Student: An exposed tryptophan on the target catches my eye. I have two sequences to work from.
Target, the SsgA family sporulation/cell division regulator from Streptomyces: MGTRHTRVSAETVFELVEPDGTAPVDVELTYDTRDPHSIAMKLEIRASRQPSVWVVSRSMLAEGLLVPTGLGNVQITPATPEFVLLRLGAEDEQASLWMSLPEIEEFLESTYDAVPMGEEDQWWEVDVTVEQILRAA
Starting binder, a 90-residue minibinder: SILSKLLEKLKNASPGEFLEAAKEVEEAMESVLPELVRQGEQHAAQLMEQLIKIVKLIIKKVEEGAPDSEIEDLIDKLVRAATAVIKLIQ

The predicted pose of the binder on its target:
Amino acid sequence: MGTRHTRVSAETVFELVEPDGTAPVDVELTYDTRDPHSIAMKLEIRASRQPSVWVVSRSMLAEGLLVPTGLGNVQITPATPEFVLLRLGAEDEQASLWMSLPEIEEFLESTYDAVPMGEEDQWWEVDVTVEQILRAA
Amino acid sequence: SILSKLLEKLKNASPGEFLEAAKEVEEAMESVLPELVRQGEQHAAQLMEQLIKIVKLIIKKVEEGAPDSEIEDLIDKLVRAATAVIKLIQ
């Protein structure tokens, strides 16, 4: 009776691009099968501990590993076999972060193992989507 | 904004008004979405896409004859989430 829900999460480190190098940013990626179209990225910029939550489409993240995807304040650009570039924020405050391609691929694979492409609406619970919107806004 | 007015109308709607009010909100959100993308507000646009899914669910529930209390609960959730996204854009 009822769908067996799960949450797929990964802790990883993005490398924030700075004028003289990079700085680590702790990141929690979360996929909840009750909000099956979305991935939550919780970023903690190390010095200030000012977490920000970005909700991105699962399909947009997957596409962004293959071709430049997005416009403006969320952009995902494949760059090397090891790294994908994530740009977040408005142009005057935009952050550029390196994501590990293998780690993002592994995370996405786990999400598609849980909810295959095209089956998302079978899993959807509105309360969870509302909570994620409120966290990200 | 037009969307804010329509959200308030939906929030205050009686059961006989749910369907029309929800459809007006859906249409307004659908018209705002491409503008957000054009303006580079991709994050807000992705959140707006989720809001559109919620209002479409409300419309479906009204058409299926779901209990008024269930529809009112969904409307309250939609209005809270949409208000937050509108503030993000401002």
What surrounds that tryptophan?

Tutor: It is W124, a broad aromatic surface in a loop of the target. Nearby are H37 and the acidic D121. To one side run the strand residues S38 and W54 to S57; to the other lies a helix with D127, T129, I133 and L134. The binder covers this site mostly with its helices 3 and 4. Everything said here about structure and binding is computed; none of it has been measured.

Student: The first mutant carries G40->I, H43->I, K53->Y and K77->M. In the binder, G40 shares a backbone H-bond with the target's N73. H43 lies against W54, V74 and A136, its side chain H-bonds to the backbone of V55, and its own backbone H-bonds to N73. K53 rests on H37 and W124, and K77 on V130 and D127, with a salt bridge to D127. How do these edits affect predicted recognition of the target?

Tutor: Recognition suffers badly, by prediction, so the starting design remains the reference. I40 has no steady contact and I43 only grazes A136. Y53 leaves W124 for H37, S57 and S59, while M77 touches V126 and D127; Q42 also gains W54. A likely factor is that methionine has no charge to pair with D127, but four edits together can't be untangled.

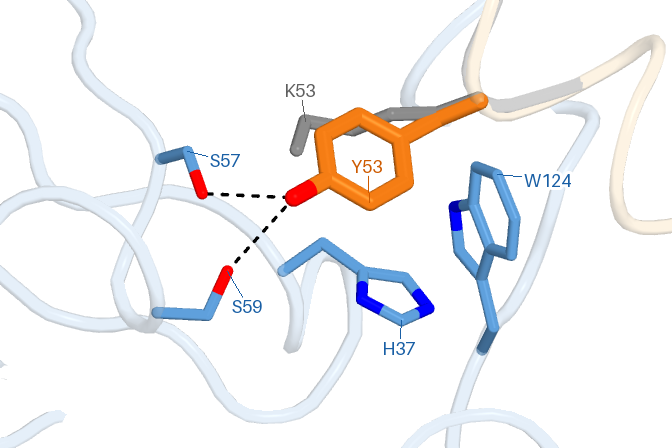
K53->Y, with the old binder laid onto the new pose, near target residues H37, S57, S59 and W124; the old side chain is gray, the new one orange and the target's residues blue. The close-ups each come from a single predicted structure, whose polar contacts are dashed; the description keeps to bonds found in a majority of the models.

Student: Next, Q46->V with K53->N. On helix 3, Q46 sits against V56, and K53 against H37 and W124. Does this mutant retain less predicted affinity than the reference?

Tutor: No, it is predicted to retain about the same, and the reference stands. V46 makes only slight contact with V55. N53 keeps W124 but loses H37, and the binder's E49 now reaches L71. Perhaps neither original side chain contributes much here, or the two edits offset each other; the pair can't say which.

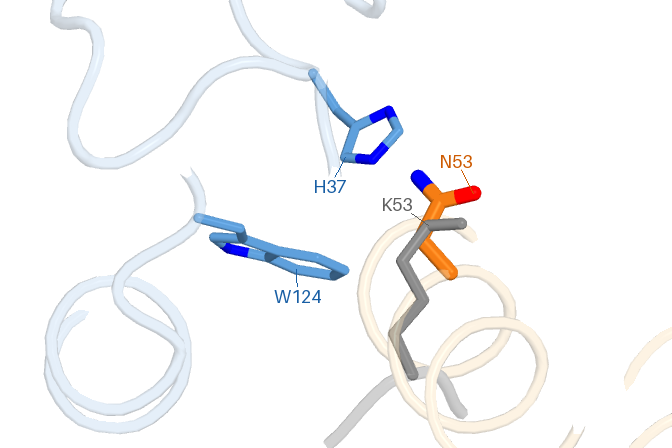
K53->N beside target residues H37 and W124.

Student: Now a single edit, L57->D, further along helix 3. L57 nestles against W124 and V126. Is the mutant a stronger predicted binder than the reference, or a weaker one?

Tutor: A weaker one, according to the predictions, so the reference doesn't change. D57 still touches W124 but loses V126, and it sits close to the target's D121. Two negative charges near each other probably repel.

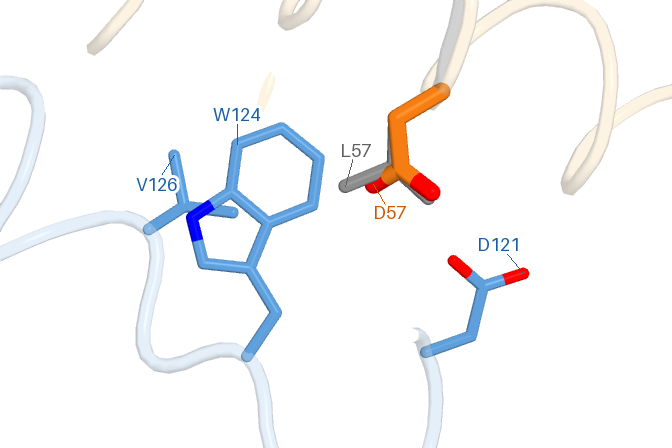
L57->D, with the old binder laid onto the new pose, near target residues D121, W124 and V126.

Student: Take Q50->K alone. Q50, mid-helix 3, H-bonds to S38 and leans on T129. Does predicted binding get worse or better?

Tutor: Better, most likely, and this mutant becomes the reference. K50 gives up the H-bond to S38 but lies along both T129 and I133. The likely reason is that lysine's long, partly greasy chain covers more of this patch than glutamine can.

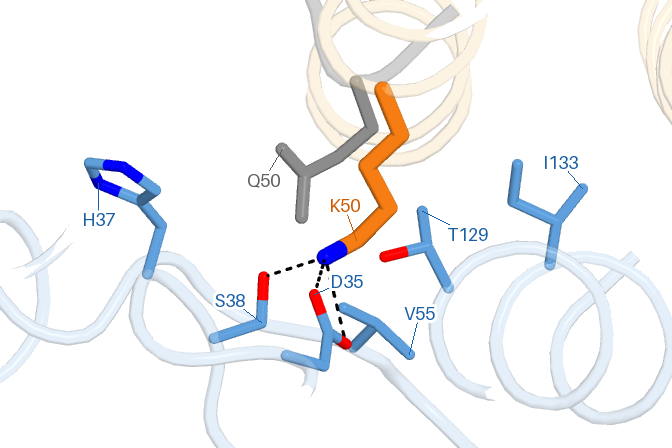
Q50->K among target residues D35, H37, S38, V55, T129 and I133.

Student: From that new reference, four edits: Q46->H, K50->M, K53->R and R80->A. Q46 now has no steady contact, K50 covers T129 and I133, K53 touches H37 and W124, and R80, on helix 4, touches L134. In short, what is the expected effect on binding?

Tutor: It is expected to diminish binding, so the reference is kept. Yet H46 gains V55, M50 keeps T129 and I133, and R53 keeps H37 and W124 while adding S57. A80 only brushes L134, though L33 and V37 of the binder pick up L71 and G72. The contacts don't explain the loss, and no single edit can be blamed.

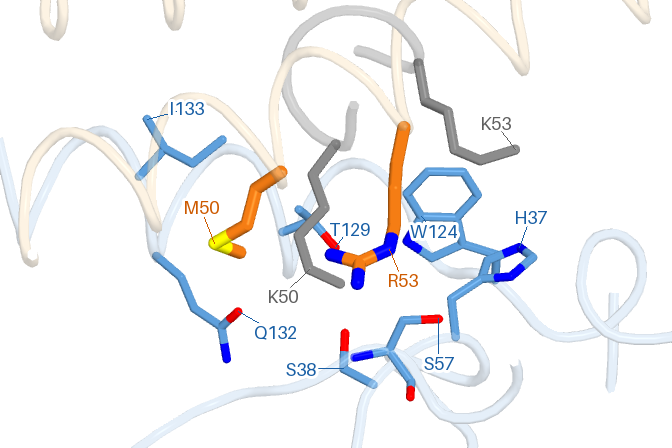
K50->M and K53->R near target residues H37, S38, S57, W124, T129, Q132 and I133.

Student: The next mutant has L51->Q, I54->V, K77->Y and R80->S. L51 presses on I133, I54 on W124 and V126, and R80 on L134; K77 contacts D127 and forms a salt bridge with it. Is it a poorer predicted binder than the reference?

Tutor: Yes, a much poorer one by prediction, and the reference holds. The model doesn't settle on a trustworthy arrangement, so no new contacts can be described. One plausible contributor is Q51, a polar side chain where a greasy one met I133, but the four edits aren't separated.

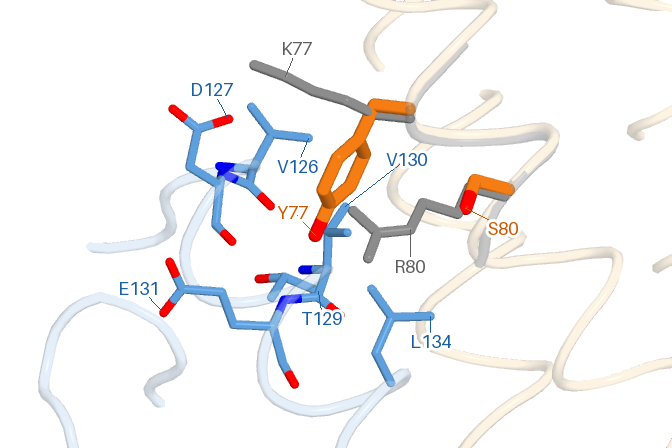
K77->Y and R80->S, with the mutant laid onto the reference's pose, near target residues V126, D127, T129, V130, E131 and L134.

Student: K53->I, by itself. K53 lies on H37 and W124. What does the edit do to predicted recognition of the target?

Tutor: Recognition suffers, the predictions suggest, and the reference stays. I53 touches the same two residues, H37 and W124. Isoleucine lacks lysine's charge, but uncharged N53 cost nothing visible when paired with Q46->V, so the contacts leave this result unexplained.

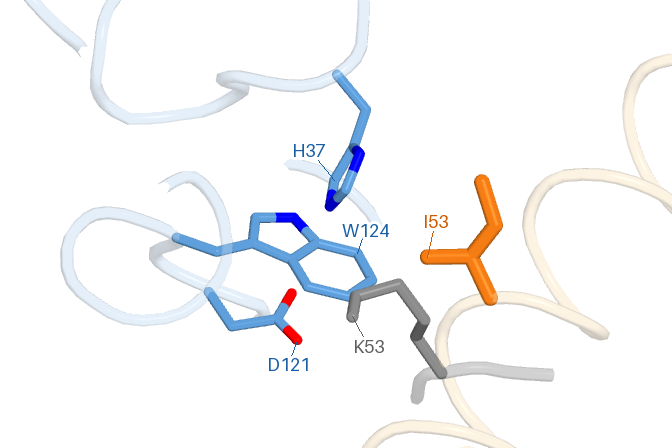
K53->I beside target residues H37, D121 and W124.

Student: Back to position 57, with L57->E. In the present reference L57 rests on W124. Does the mutant retain less predicted affinity?

Tutor: Yes, it is predicted to retain far less, so the reference is unchanged. E57 makes only faint contact with W124 and V126, although I54 gains T129. Probably a charged side chain is a poor substitute for a greasy one against this tryptophan.

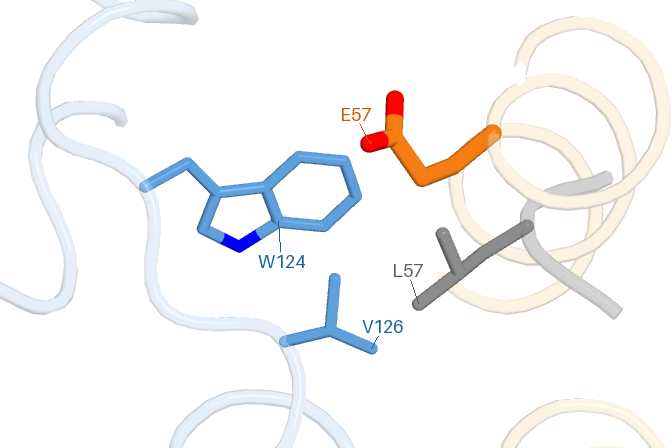
L57->E beside target residues W124 and V126.

Student: Now Q46->Y with K50->S. Q46 has no steady target contact, while K50 covers T129 and I133. Which describes this mutant better, a stronger predicted binder than the reference or a weaker one?

Tutor: A stronger one, by prediction, and it becomes the new reference. Y46 H-bonds to S38 and to the backbone of H37, and lies against S38, V55, V56 and S57. S50 hardly meets T129 or I133. Elsewhere, H43 loses its H-bond to the backbone of A136, L47 loses A137 and L74 loses V126. Tyrosine's mix of aromatic ring and polar hydroxyl probably suits this mixed strand surface, though the pair of edits doesn't prove it.

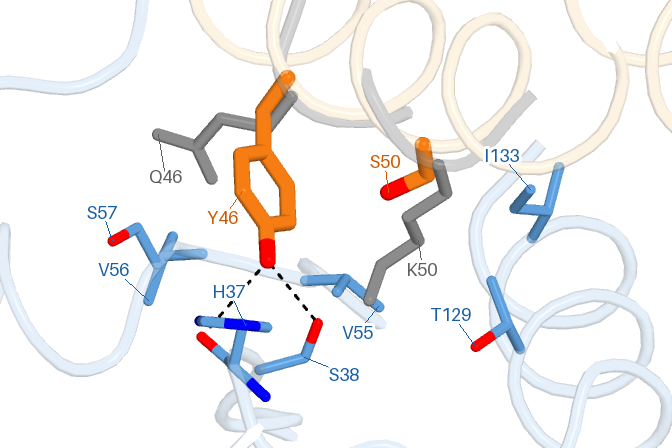
Q46->Y and K50->S among target residues H37, S38, V55, V56, S57, T129 and I133.

Student: With Y46 in place, K53->R. K53 now H-bonds to H37, forms a salt bridge with D121 and lies on W124. Does predicted binding get worse or better?

Tutor: Worse, most likely, so the reference remains. R53 still touches H37 and W124, but the salt bridge to D121 is gone. L74 gains V126 and H43 loses V55. Arginine carries the same charge, so the likely cost is the lost pairing with D121 rather than charge itself.

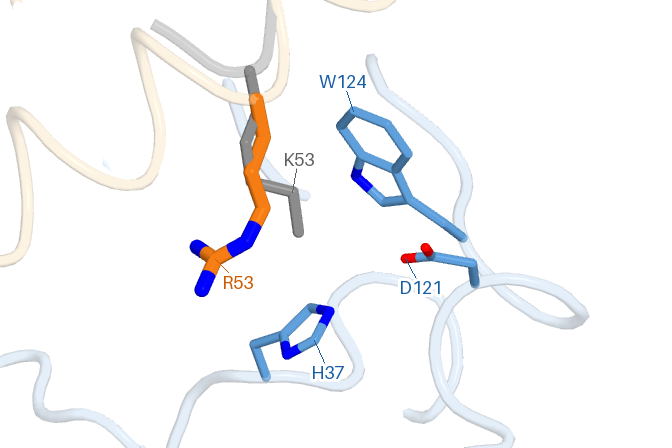
K53->R beside target residues H37, D121 and W124.

Student: Four edits again: L47->V, I54->A, K77->E and A84->P. L47 sits against I133 and A136, I54 against W124 and V126, and A84 lightly against L134 and A137. K77 contacts D127 and forms a salt bridge with it. What is the expected effect on binding, briefly?

Tutor: It is expected to diminish binding severely, and the reference is retained. Again the predicted arrangement is too uncertain to read contacts from. E77 would set a negative charge towards D127, a likely handicap, but the other edits may matter as much.

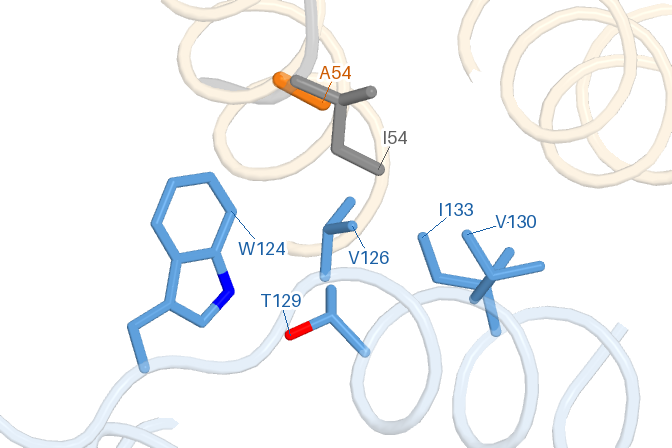
I54->A, with the mutant laid onto the reference's pose, near target residues W124, V126, T129, V130 and I133.

Student: R80->T alone. R80 makes only light contact with L134. Is this a poorer predicted binder than the reference?

Tutor: No, an equivalent one as far as the predictions can tell, so the reference doesn't move. T80 rests more firmly on L134. This position probably contributes little either way.

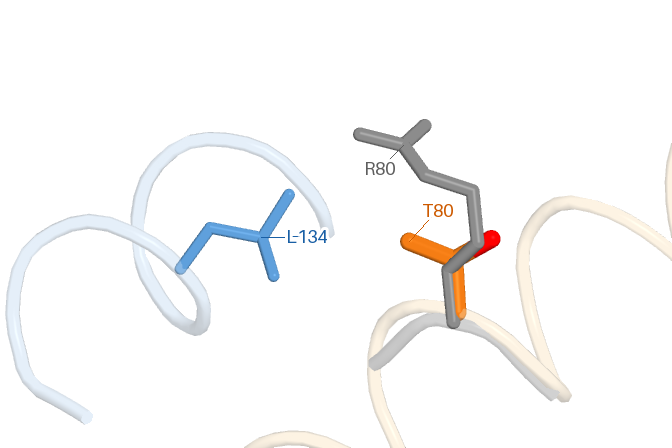
R80->T beside target residue L134.

Student: Y46->L with S50->T. Y46 H-bonds to S38 and the backbone of H37 and lies on S38, V55, V56 and S57; S50 hardly meets T129 and I133. How is recognition predicted to change?

Tutor: Recognition suffers heavily in the predictions, and the reference stays. L46 turns to L71, while T50 settles on I133. Q42 gains contact with N73, H43 H-bonds to the backbone of A136, and K53 touches H37. However, the H-bonds to N73 from G40, E41 and the backbone of Q42 disappear. Leucine can't make tyrosine's side-chain H-bonds, which probably hurts, though S50->T comes with it.

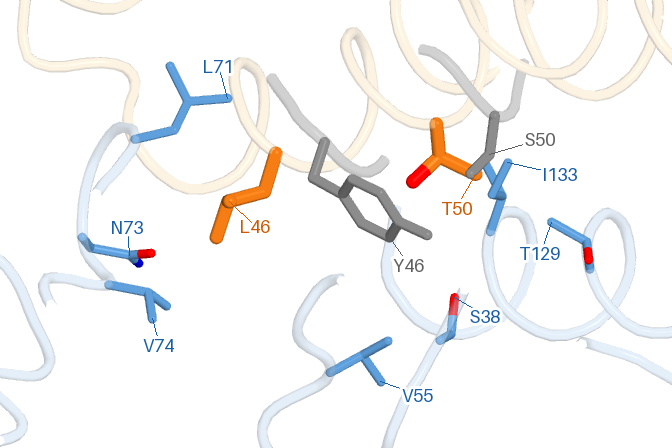
Y46->L and S50->T near target residues S38, V55, L71, N73, V74, T129 and I133.

Student: Another set: G40->I, Y46->W, K77->R and L88->M. G40 shares its backbone H-bond with N73, and Y46 has the strand contacts just described. K77 touches D127 and pairs with it through a salt bridge, and L88 touches A137. Does this mutant retain less predicted affinity than the reference?

Tutor: Yes, far less by prediction; the reference is kept. No reliable arrangement emerges, so the new contacts are unknown. Tryptophan is larger than tyrosine and may fit poorly at 46, but the set doesn't isolate that edit.

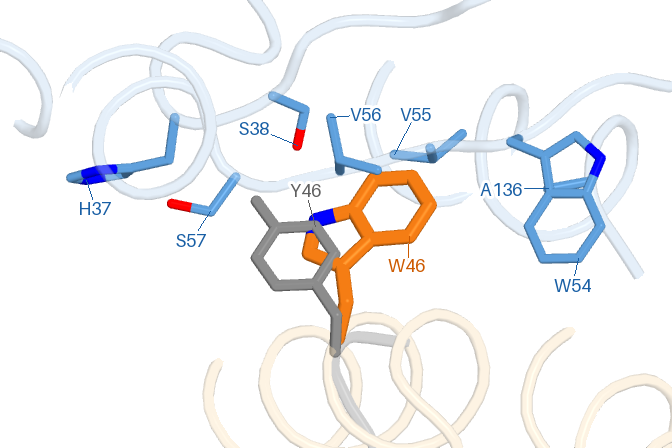
Y46->W, with the mutant laid onto the reference's pose, near target residues H37, S38, W54, V55, V56, S57 and A136.

Student: Now E49->K, S50->K, L57->D and R80->A. E49 has no steady contact, S50 hardly meets T129 and I133, L57 lies on W124, and R80 lightly touches L134. Is the mutant a stronger predicted binder than the reference, or a weaker one?

Tutor: A stronger one, the predictions say, and it takes over as the reference. K50 forms a salt bridge with D35, H-bonds to S38 and covers V55, T129 and I133. K49 has no steady contact, D57 stays on W124, and A80 still only skims L134. I54 gains T129 and L74 gains V126, while K77 loses its packing against D127. The opposite charges of K50 and D35 are the likeliest help, but the gain belongs to the set.

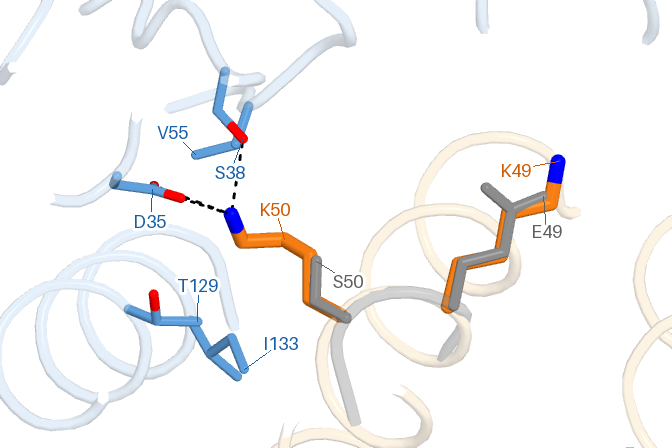
S50->K and E49->K near target residues D35, S38, V55, T129 and I133.

Student: And Y46->Q alone in this reference? Y46 H-bonds to S38 and the backbone of H37 and lies on V55, V56 and S57. Does predicted binding get worse or better?

Tutor: Much worse, most likely, so the reference stands. Q46 only grazes V55 and S57, and both H-bonds are gone. K50 loses V55, although H43 gains an H-bond to the backbone of A136 and L47 gains A137. Glutamine is polar but has no aromatic ring, which probably leaves the strand poorly covered.

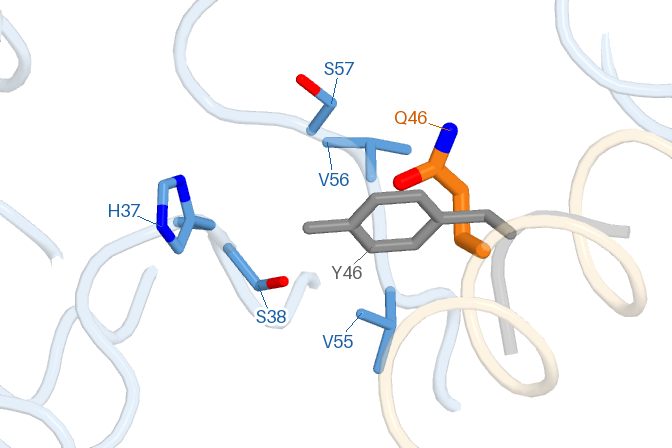
Y46->Q near target residues H37, S38, V55, V56 and S57.

Student: Which design comes out best overall, then?

Tutor: The one carrying Q46->Y, E49->K, Q50->K, L57->D and R80->A relative to the start. It is predicted to bind far better than the starting design, with a confidently modelled interface.
Final binder: SILSKLLEKLKNASPGEFLEAAKEVEEAMESVLPELVRQGEQHAAYLMKKLIKIVKDIIKKVEEGAPDSEIEDLIDKLVAAATAVIKLIQ

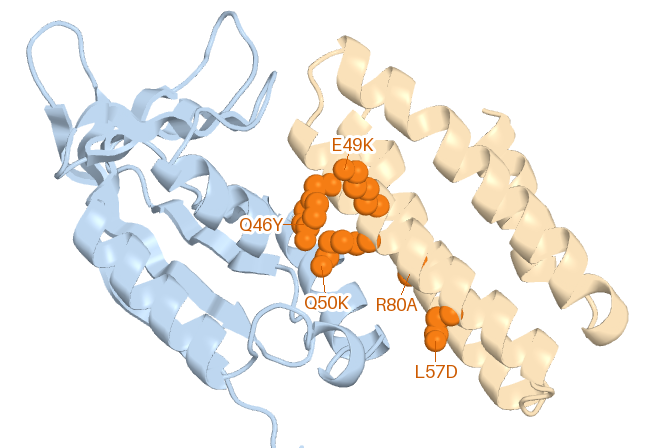
The whole final complex, with the target in pale blue, the binder in pale orange and the side chains that differ from the start as orange spheres.

Student: What does this target want from a binder?

Tutor: The predictions favor an aromatic side chain with a hydroxyl at 46, facing S38 and V55 to S57. Y46->Q alone is predicted to be very costly, and the sets with leucine or tryptophan there also do badly. At 50 they favor lysine, which is long enough for T129 and I133 and positive for D35; Q50->K helps on its own.

At 53, keep lysine near W124 and D121: isoleucine and arginine each look worse alone, while asparagine, tested only with Q46->V, looks neutral. K77 faces D127 with a fitting positive charge, though its replacements were never tested alone. Likewise, the greasy L47, L51 and I54, and the H-bonds to N73 from G40 to H43, look worth preserving, but only mixed sets touch them.

Position 57 needs caution. Against W124, aspartate and glutamate each look harmful alone in earlier references, yet D57 belongs to the best design, where its own effect is unresolved. Position 80 seems tolerant. Above all, avoid negative charge near D121 or D127, and avoid giving up Y46.